# Shaping a nanobody against a LysR family regulator

The target is a LysR family transcriptional regulator from Pseudomonadota, and the sequence used here may be just one domain of it. The binder is a nanobody, a single antibody domain whose loops CDR1, CDR2 and CDR3 extend from a supporting framework.

Target sequence: MDINLNDIAMYVEVVRRKSFTRASKALGIPLSTLSRRITELERAIGTRLLNRTTRRLDLTSGGSFYYQRCRRLVEKLNVAHEGIAEVREKSR

Starting nanobody: QVQLQESGGGLVQAGGSLRLSCVASGRISSNSYSVWFRQAPGKERKFVAAIGPRVTEYAESVKGRFTISRDNAKNTVHLQMNSLKPEDTAVYYCHSDFSGSYRSYWGKGTQVTVSS

In silico complex, binder last:
Amino acid sequence: MDINLNDIAMYVEVVRRKSFTRASKALGIPLSTLSRRITELERAIGTRLLNRTTRRLDLTSGGSFYYQRCRRLVEKLNVAHEGIAEVREKSR
Amino acid sequence: QVQLQESGGGLVQAGGSLRLSCVASGRISSNSYSVWFRQAPGKERKFVAAIGPRVTEYAESVKGRFTISRDNAKNTVHLQMNSLKPEDTAVYYCHSDFSGSYRSYWGKGTQVTVSS
């Protein structure tokens, strides 16, 4: 199983913002690209995460499960990144 | 047509235990994902616990006290709740799909009330 970690981060952002459009803007990624990457993530893990037939974001039960497992890990990565940036600023 | 029914709620003293069940009227596959949420009055629905094909996940506030399990032969998901606290008081909802499909269903909820 080959999972793209950036796709996981994209999924977490879509769920946090409750909107493909808002996540697209926040990530700087075209809406069509974001949607395609999440579809590839669903294929790679073997389950659907989102229902895309309505104007509002609707998670499947698998989507809720996956979000809860992944959101803490993505946050830890973001915190690690911020720590590196903070060190650089202080050393100047 | 698949429907989900929660049961096992009630009034219990702090420190006590309850076992919630979520029974499907149709078939649930071993490849399904089932999630318990809870909602206190005037608050947003919050994640409690989830079970997938091979792994489980818990909210931090319930780890070590709650255990989710599934009996695929009986189309039932359970939530064993031990060491209950007043802050566990809420309506508990079951959310589950079937055979790993993206169509998911909600139960009507079961009330859990923990008195001090």

Residues are numbered sequentially along each chain, without an antibody numbering scheme. Every structure and outcome here comes from computation, and none from measurement.

The site on the target is a helical stretch bearing S61, G62, F65, Q68, R69 and R72, flanked by loop residues such as T47, R48 and T60. It combines small residues that allow a close approach, an aromatic ring and positively charged arginines.

At the start, binder residues Y33, V35, H95, D97 and S104 gather around target S61. Binder Y33, A50 and V55 lie against target F65, while binder F47 meets target Q68 and binder E57 forms salt bridges with target R69 and R72. Each candidate is made from the current lead, the best design so far, and compared with it.

## Y33Q + Y102T

What happens when tyrosines in CDR1 and CDR3 give way to smaller polar residues? Y33Q + Y102T is predicted to impair binding, and the candidate has no reliable modelled position on the target.

Binder Y33 lies against target T47, S61, G62 and F65, with its backbone hydrogen-bonded to S61, whereas binder Y102 only grazes target R48 and T60. Losing the broad ring at 33 is a plausible cause, but the two changes cannot be judged separately.

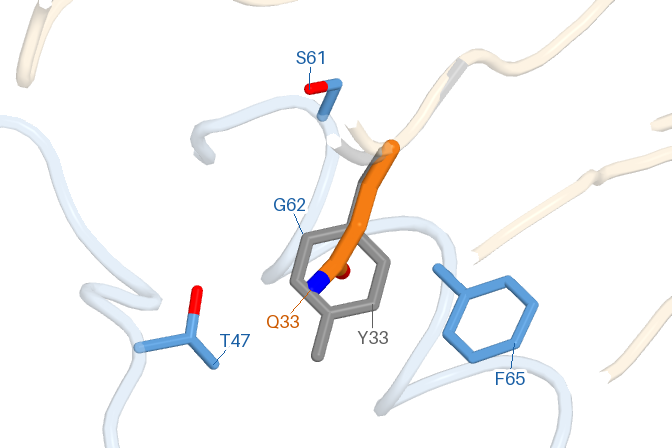
Y33Q is shown beside target T47, S61, G62 and F65, with the old side chain in gray, the new one in orange and the target's residues in blue. Here and below, any dashes link polar atoms that lie close in one sampled model; only those that persist from model to model count as bonds in the text.

## Y58F + S104G

How does the binder respond to losing a hydroxyl in CDR2 and a serine side chain in CDR3? The prediction is that Y58F + S104G impairs binding, leaving its placement uncertain.

Binder Y58 has no consistent contact with the target. Binder S104 rests against target T60 and S61 and hydrogen-bonds to both the backbone and side chain of S61. Glycine cannot supply these side-chain bonds, although Y58F may also contribute to the result.

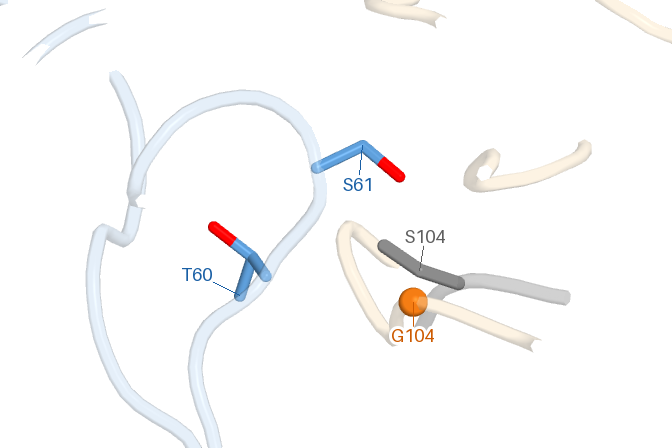
S104G is shown with target T60 and S61.

## S104R

Does a long, charged side chain suit this CDR3 position? S104R is predicted to impair binding, and no dependable arrangement of the complex emerges.

Arginine can donate hydrogen bonds, but its polar end is much farther from the backbone than serine's hydroxyl. It may simply overshoot the short gap to target S61.

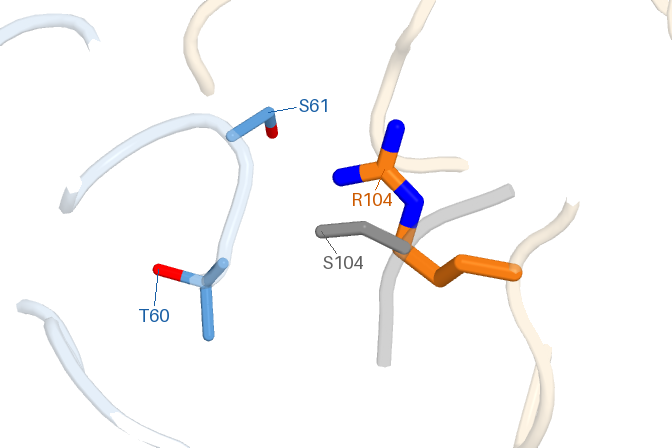
S104R, laid onto the earlier design's pose, is shown with target T60 and S61.

## S104T

What about threonine, which keeps the hydroxyl? S104T, too, is predicted to impair binding, with the binder's position left unresolved.

A hydroxyl alone is evidently insufficient. Threonine's extra methyl may crowd target T60 and S61, or turn the hydroxyl away from the direction that serine uses.

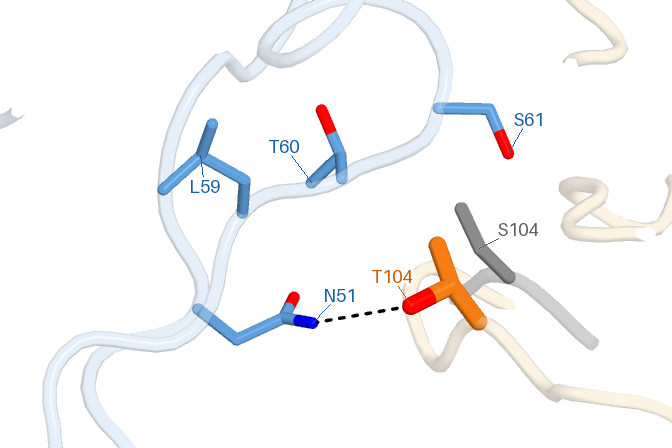
S104T is shown among target N51, L59, T60 and S61.

## A50V

How does a larger hydrophobic residue fare in CDR2? A50V is expected to impair binding, and the model cannot place the candidate with confidence.

Binder A50 already touches the ring of target F65. Valine has suitable chemistry for that neighbor, but its added methyl groups need room and may push the surfaces apart.

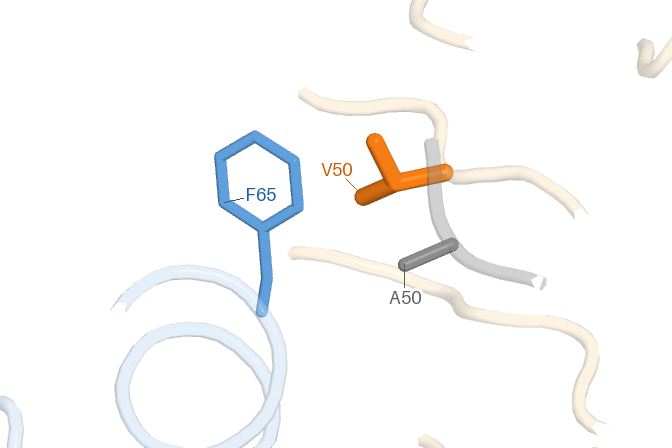
A50V is shown beside target F65.

## V35T

Is polarity welcome in CDR1 if the shape stays similar? V35T is predicted to impair binding, with no trustworthy pose.

Binder V35 presses against target S61, and threonine replaces one of its methyls with a hydroxyl. That group might seem a natural partner for serine, but burying it is costly unless the geometry allows a hydrogen bond. Nonpolar packing appears to suit this spot better.

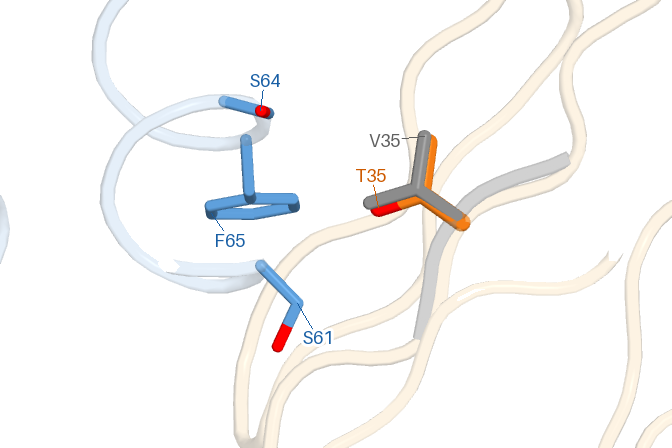
V35T, laid onto the earlier design's pose, is shown with target S61, S64 and F65.

## Y102W + S104L

What does extra hydrophobic bulk do in CDR3? Y102W + S104L is predicted to impair binding and gives no settled complex.

Tryptophan enlarges a binder residue that only brushes target R48 and T60, while leucine removes the hydroxyl that bonds to target S61. The result agrees with the other changes at 104, though it cannot be assigned to leucine alone. The starting design is still the current lead.

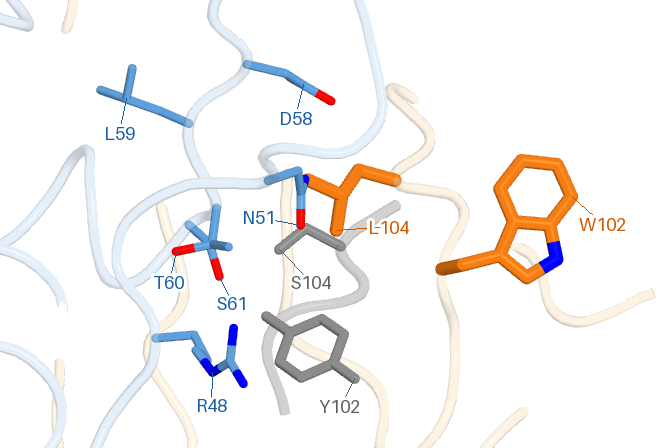
Y102W + S104L, laid onto the earlier design's pose, is shown with target R48, N51, D58, L59, T60 and S61.

## Y33F

What if the CDR1 tyrosine keeps its ring and sheds its hydroxyl? Y33F is predicted to improve binding and becomes the current lead.

Binder F33 retains the packing against target S61, G62 and F65 and the backbone hydrogen bond to S61, while the contact with target T47 drops away. Tyrosine's hydroxyl has no hydrogen bond to the target to give up. Removing it may therefore spare the cost of burying a polar group while preserving the useful flat surface.

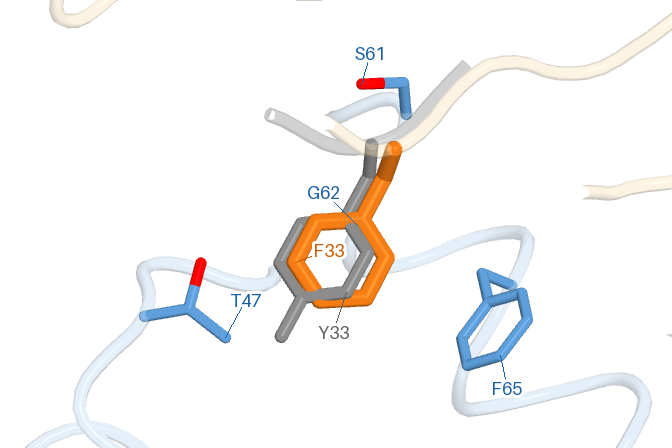
Y33F is shown with target T47, S61, G62 and F65.

## V35G + S96N

How does trimming CDR1 combine with a larger polar residue in CDR3? Together, V35G + S96N is predicted to impair binding.

Binder G35 offers target S61 a backbone hydrogen bond in place of valine's packing, and binder N96, like the serine before it, hardly reaches S61. The whole binder shifts. Its F47 gains contact with target S64, its T56 backbone bonds to target R69, and its E57 meets target F65.

In exchange, binder F33 and D97 lose their backbone bonds to S61, and binder V55 leaves R69. Valine may act as a spacer that holds the binder in register, but the paired changes leave this unproven.

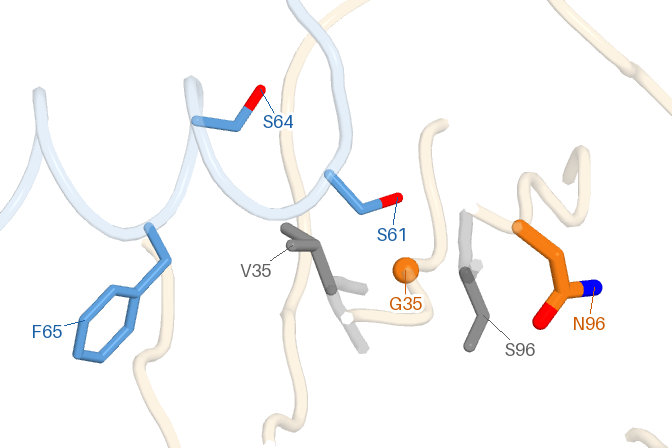
V35G + S96N is shown with target S61, S64 and F65.

## F33L + E57M

What follows from placing nonaromatic hydrophobic residues in both CDR1 and CDR2? F33L + E57M is predicted to impair binding severely, and the candidate finds no convincing position.

Leucine removes the ring lying over target S61, G62 and F65. Methionine removes the charge of binder E57, which in the current lead forms salt bridges with target R69 and R72 and packs against Q68 and R69. Either loss could matter.

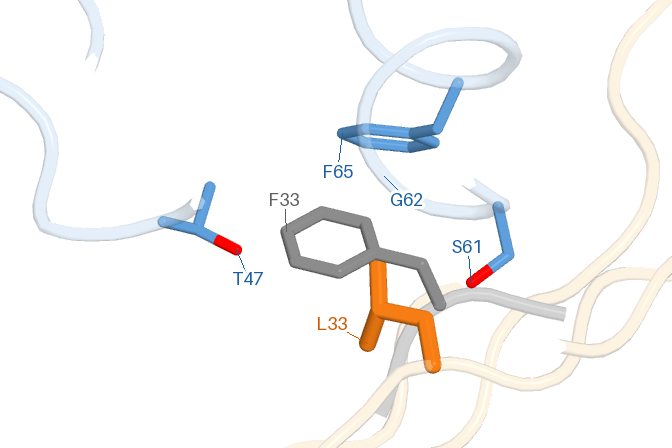
F33L is shown with target T47, S61, G62 and F65.

## F33L

How does leucine fare when the CDR2 glutamate stays? F33L alone is predicted to impair binding sharply, again without a reliable pose.

This change is thus sufficient for a large setback, and the preceding candidate says little about E57M. Leucine is hydrophobic, but its branched shape probably cannot reproduce the flat contact across target G62 and F65.

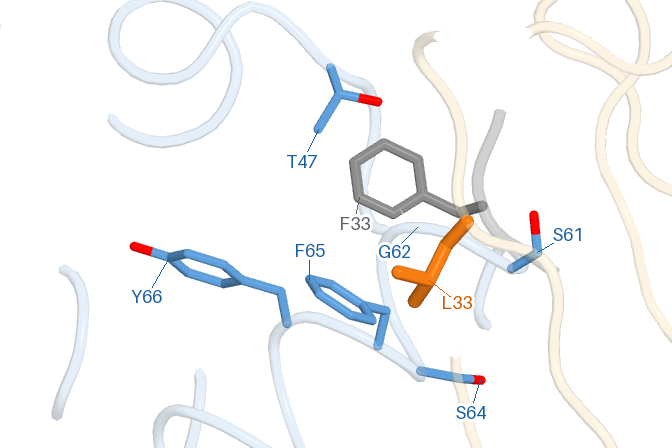
F33L, laid onto the earlier design's pose, is shown with target T47, S61, G62, S64, F65 and Y66.

## F33W

Does a larger aromatic serve at the same position? The computed outcome is that F33W greatly impairs binding, and the complex is poorly defined.

Tryptophan is flat, but its fused rings may be too wide for the space over target S61, G62 and F65. Together with the leucine result, this suggests that both shape and size matter here.

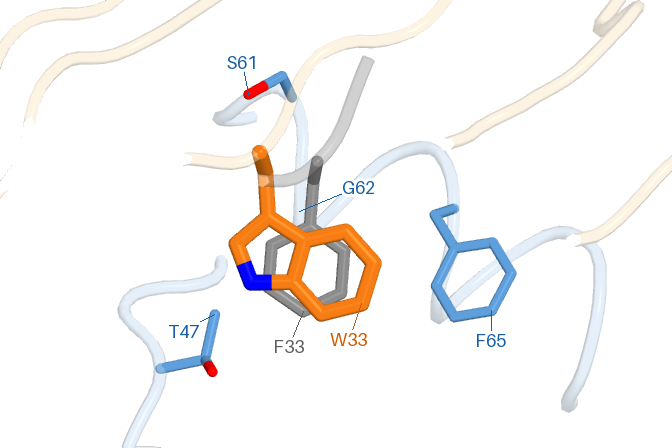
F33W is shown with target T47, S61, G62 and F65.

## V55Y

What does an aromatic ring do in place of the CDR2 valine? V55Y is predicted to improve binding, and it joins F33 in the current lead.

Binder V55 touches target F65 and R69, whereas Y55 in this model packs only against R69. A tyrosine ring can lie along an arginine and interact favorably with its positive charge. That may explain the gain, although the contacts alone do not establish it.

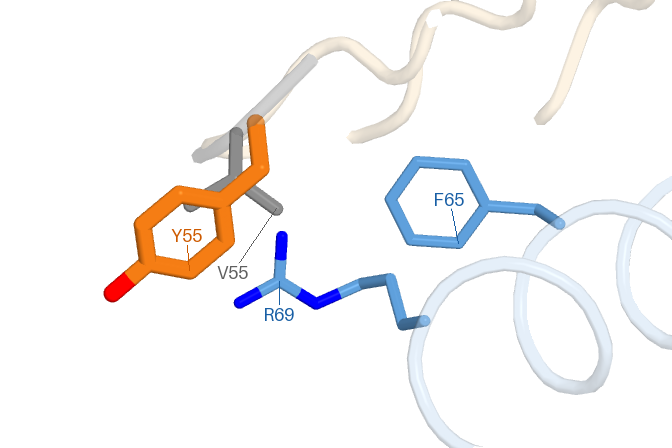
V55Y is shown with target F65 and R69.

## S104I

Does a branched hydrophobic residue suit CDR3 in this updated design? S104I is predicted to impair binding markedly, with no clear placement on the target.

In the current lead, binder S104 still touches target T60 and hydrogen-bonds to target S61. Isoleucine removes the hydroxyl and adds bulk close to the backbone, both likely drawbacks in a tight polar spot.

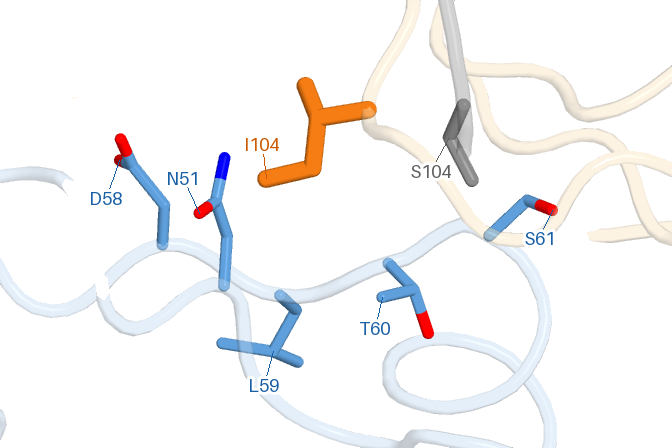
S104I is shown among target N51, D58, L59, T60 and S61.

## S104R with F33 and Y55

Does arginine behave differently now that CDR1 and CDR2 have changed? Here S104R is predicted to impair binding heavily, and its pose remains uncertain.

Binder S104 has much the same partners as before, target T60 and S61, so the same mismatch in length probably applies. Every replacement tried is consistent with a need for serine's compact hydroxyl in this arrangement of the loop.

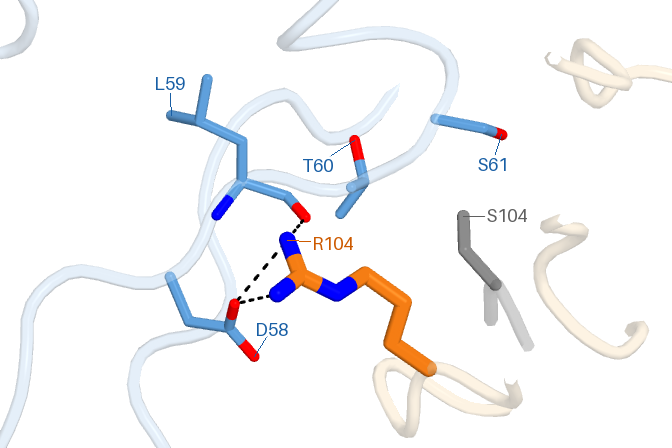
S104R is shown with target D58, L59, T60 and S61.

## D97N

What is the effect of neutralizing the CDR3 aspartate? D97N is predicted to leave binding essentially unchanged, so the current lead keeps D97.

Binder N97 preserves the backbone hydrogen bond to target S61 and adds one through its side chain. Binder F33 also touches target T47, but binder E57 loses its salt bridge with target R72. These shifts may offset each other, and an added hydrogen bond need not mean a better design.

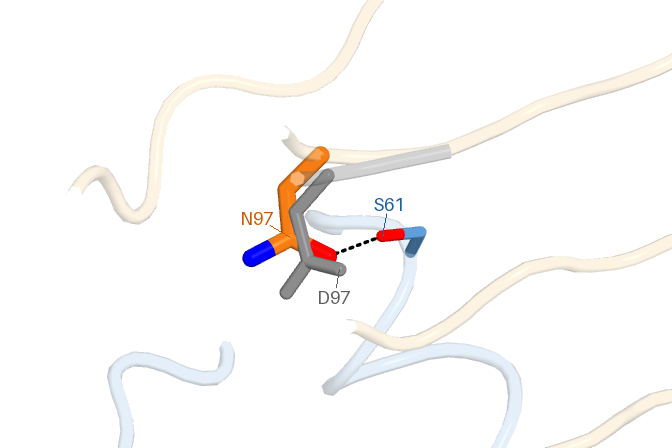
D97N is shown beside target S61.

## S101G + Y102R

How do a glycine and an arginine fare side by side in CDR3? S101G + Y102R is predicted to improve binding, and both changes enter the current lead.

Binder S101 has no lasting target contact, while G101 lightly brushes target R48, N51 and T60. Binder R102 packs against target R48 as tyrosine does, but brings like charges close together, which would ordinarily be unfavorable.

The bonding around target S61 also reorganizes. Binder H95 trades packing for backbone and side-chain hydrogen bonds, and the backbone of binder S96 gains a bond, while the backbones of binder F33 and D97 lose theirs. Glycine's flexibility may let the loop settle differently, but neither change is tested alone.

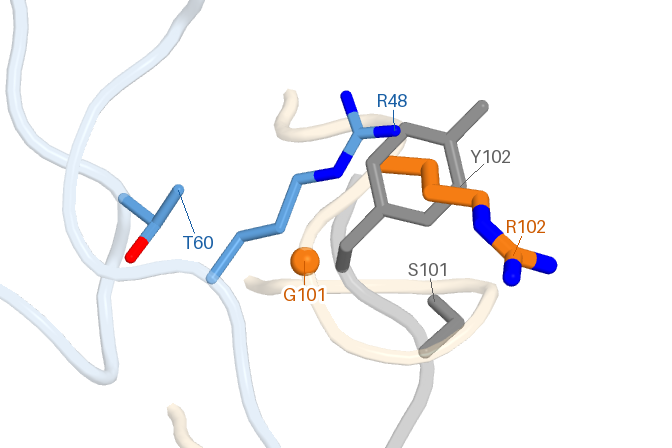
S101G + Y102R is shown with target R48 and T60.

## F33E

Can a negative charge replace the CDR1 ring, given the site's arginines? F33E is predicted to impair binding drastically, and no credible pose is found.

Binder F33 now covers target T47, S61, G62 and F65, none of which is positively charged. Glutamate gives up the ring's packing and probably buries a charge without a partner. The immediate neighbors appear to count for more than the charges elsewhere on the site.

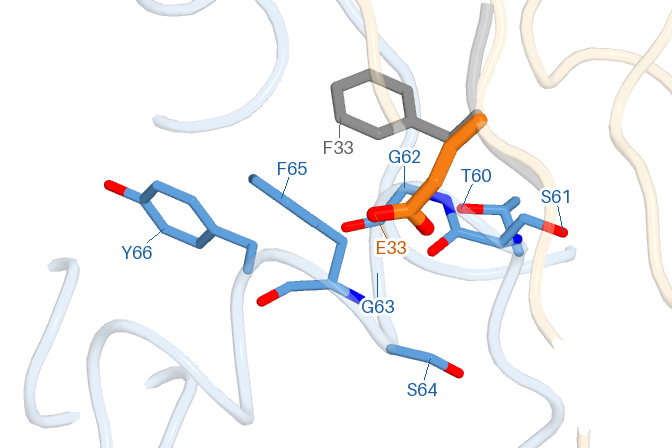
F33E, laid onto the earlier design's pose, is shown with target T60, S61, G62, G63, S64, F65 and Y66.

## G100Y

What happens when a CDR3 glycine gains a large ring? G100Y is predicted to impair binding, so the current lead keeps G100.

The backbone of binder G100 hydrogen-bonds to target T47 and to the backbone of target R48, whereas Y100 makes no persistent target contact. Binder H95 reverts from hydrogen bonding to packing against target S61, and the backbone bonds from binder F33 and D97 to S61 return. Binder Y55 also loses the contact with target F65 that it has in the current lead. Glycine probably permits a close approach or a backbone turn that tyrosine cannot match.

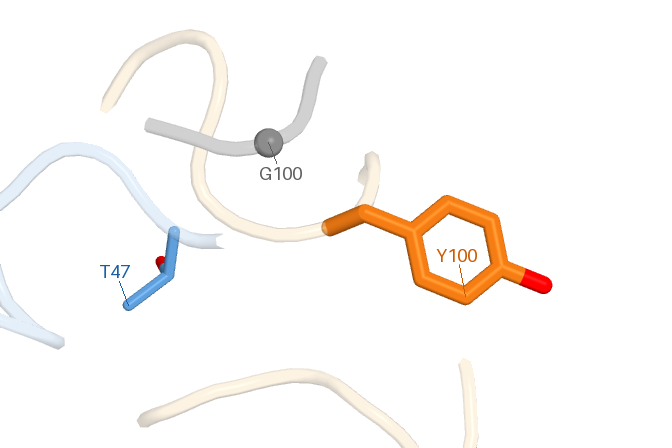
G100Y is shown with target T47.

## The resulting design

The best design overall carries Y33F + V55Y + S101G + Y102R. It is predicted to bind far better than the starting nanobody, though confidence in its modelled interface is only moderate.

Final nanobody: QVQLQESGGGLVQAGGSLRLSCVASGRISSNSFSVWFRQAPGKERKFVAAIGPRYTEYAESVKGRFTISRDNAKNTVHLQMNSLKPEDTAVYYCHSDFSGGRRSYWGKGTQVTVSS

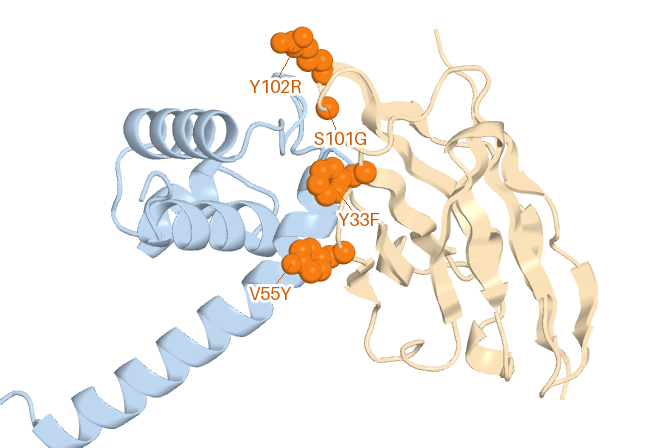
The whole final complex is shown with the target in pale blue, the binder in pale orange and the side chains that differ from the start as orange spheres.

## What this target wants from a binder

The predictions favor a close, mostly nonpolar fit over target S61, G62 and F65. Phenylalanine suits binder position 33 best, with tyrosine behind it and leucine, tryptophan and glutamate far behind. Nearby, they favor keeping valine at 35 and a small alanine at 50.

Around target F65 and R69, the favored binder has an aromatic Y55 alongside E57, which supplies a salt bridge to R69, although that charge is never tested alone. Binder F47 adds framework contact with target Q68.

In CDR3, binder H95, S96 and D97 hydrogen-bond to target S61, with D97 also reaching the backbone of target G62. The predictions favor glycine at 100, whose backbone meets target T47 and R48, and G101 with R102 as a pair. Serine is preferred at 104 in every comparison, though those all precede the loop's reorganization and S104 is not among the final contacts.

Above all, the predictions argue against extra bulk at binder positions 50, 100 and 104, a polar replacement at 35, and a charge or a poorly matched shape at 33.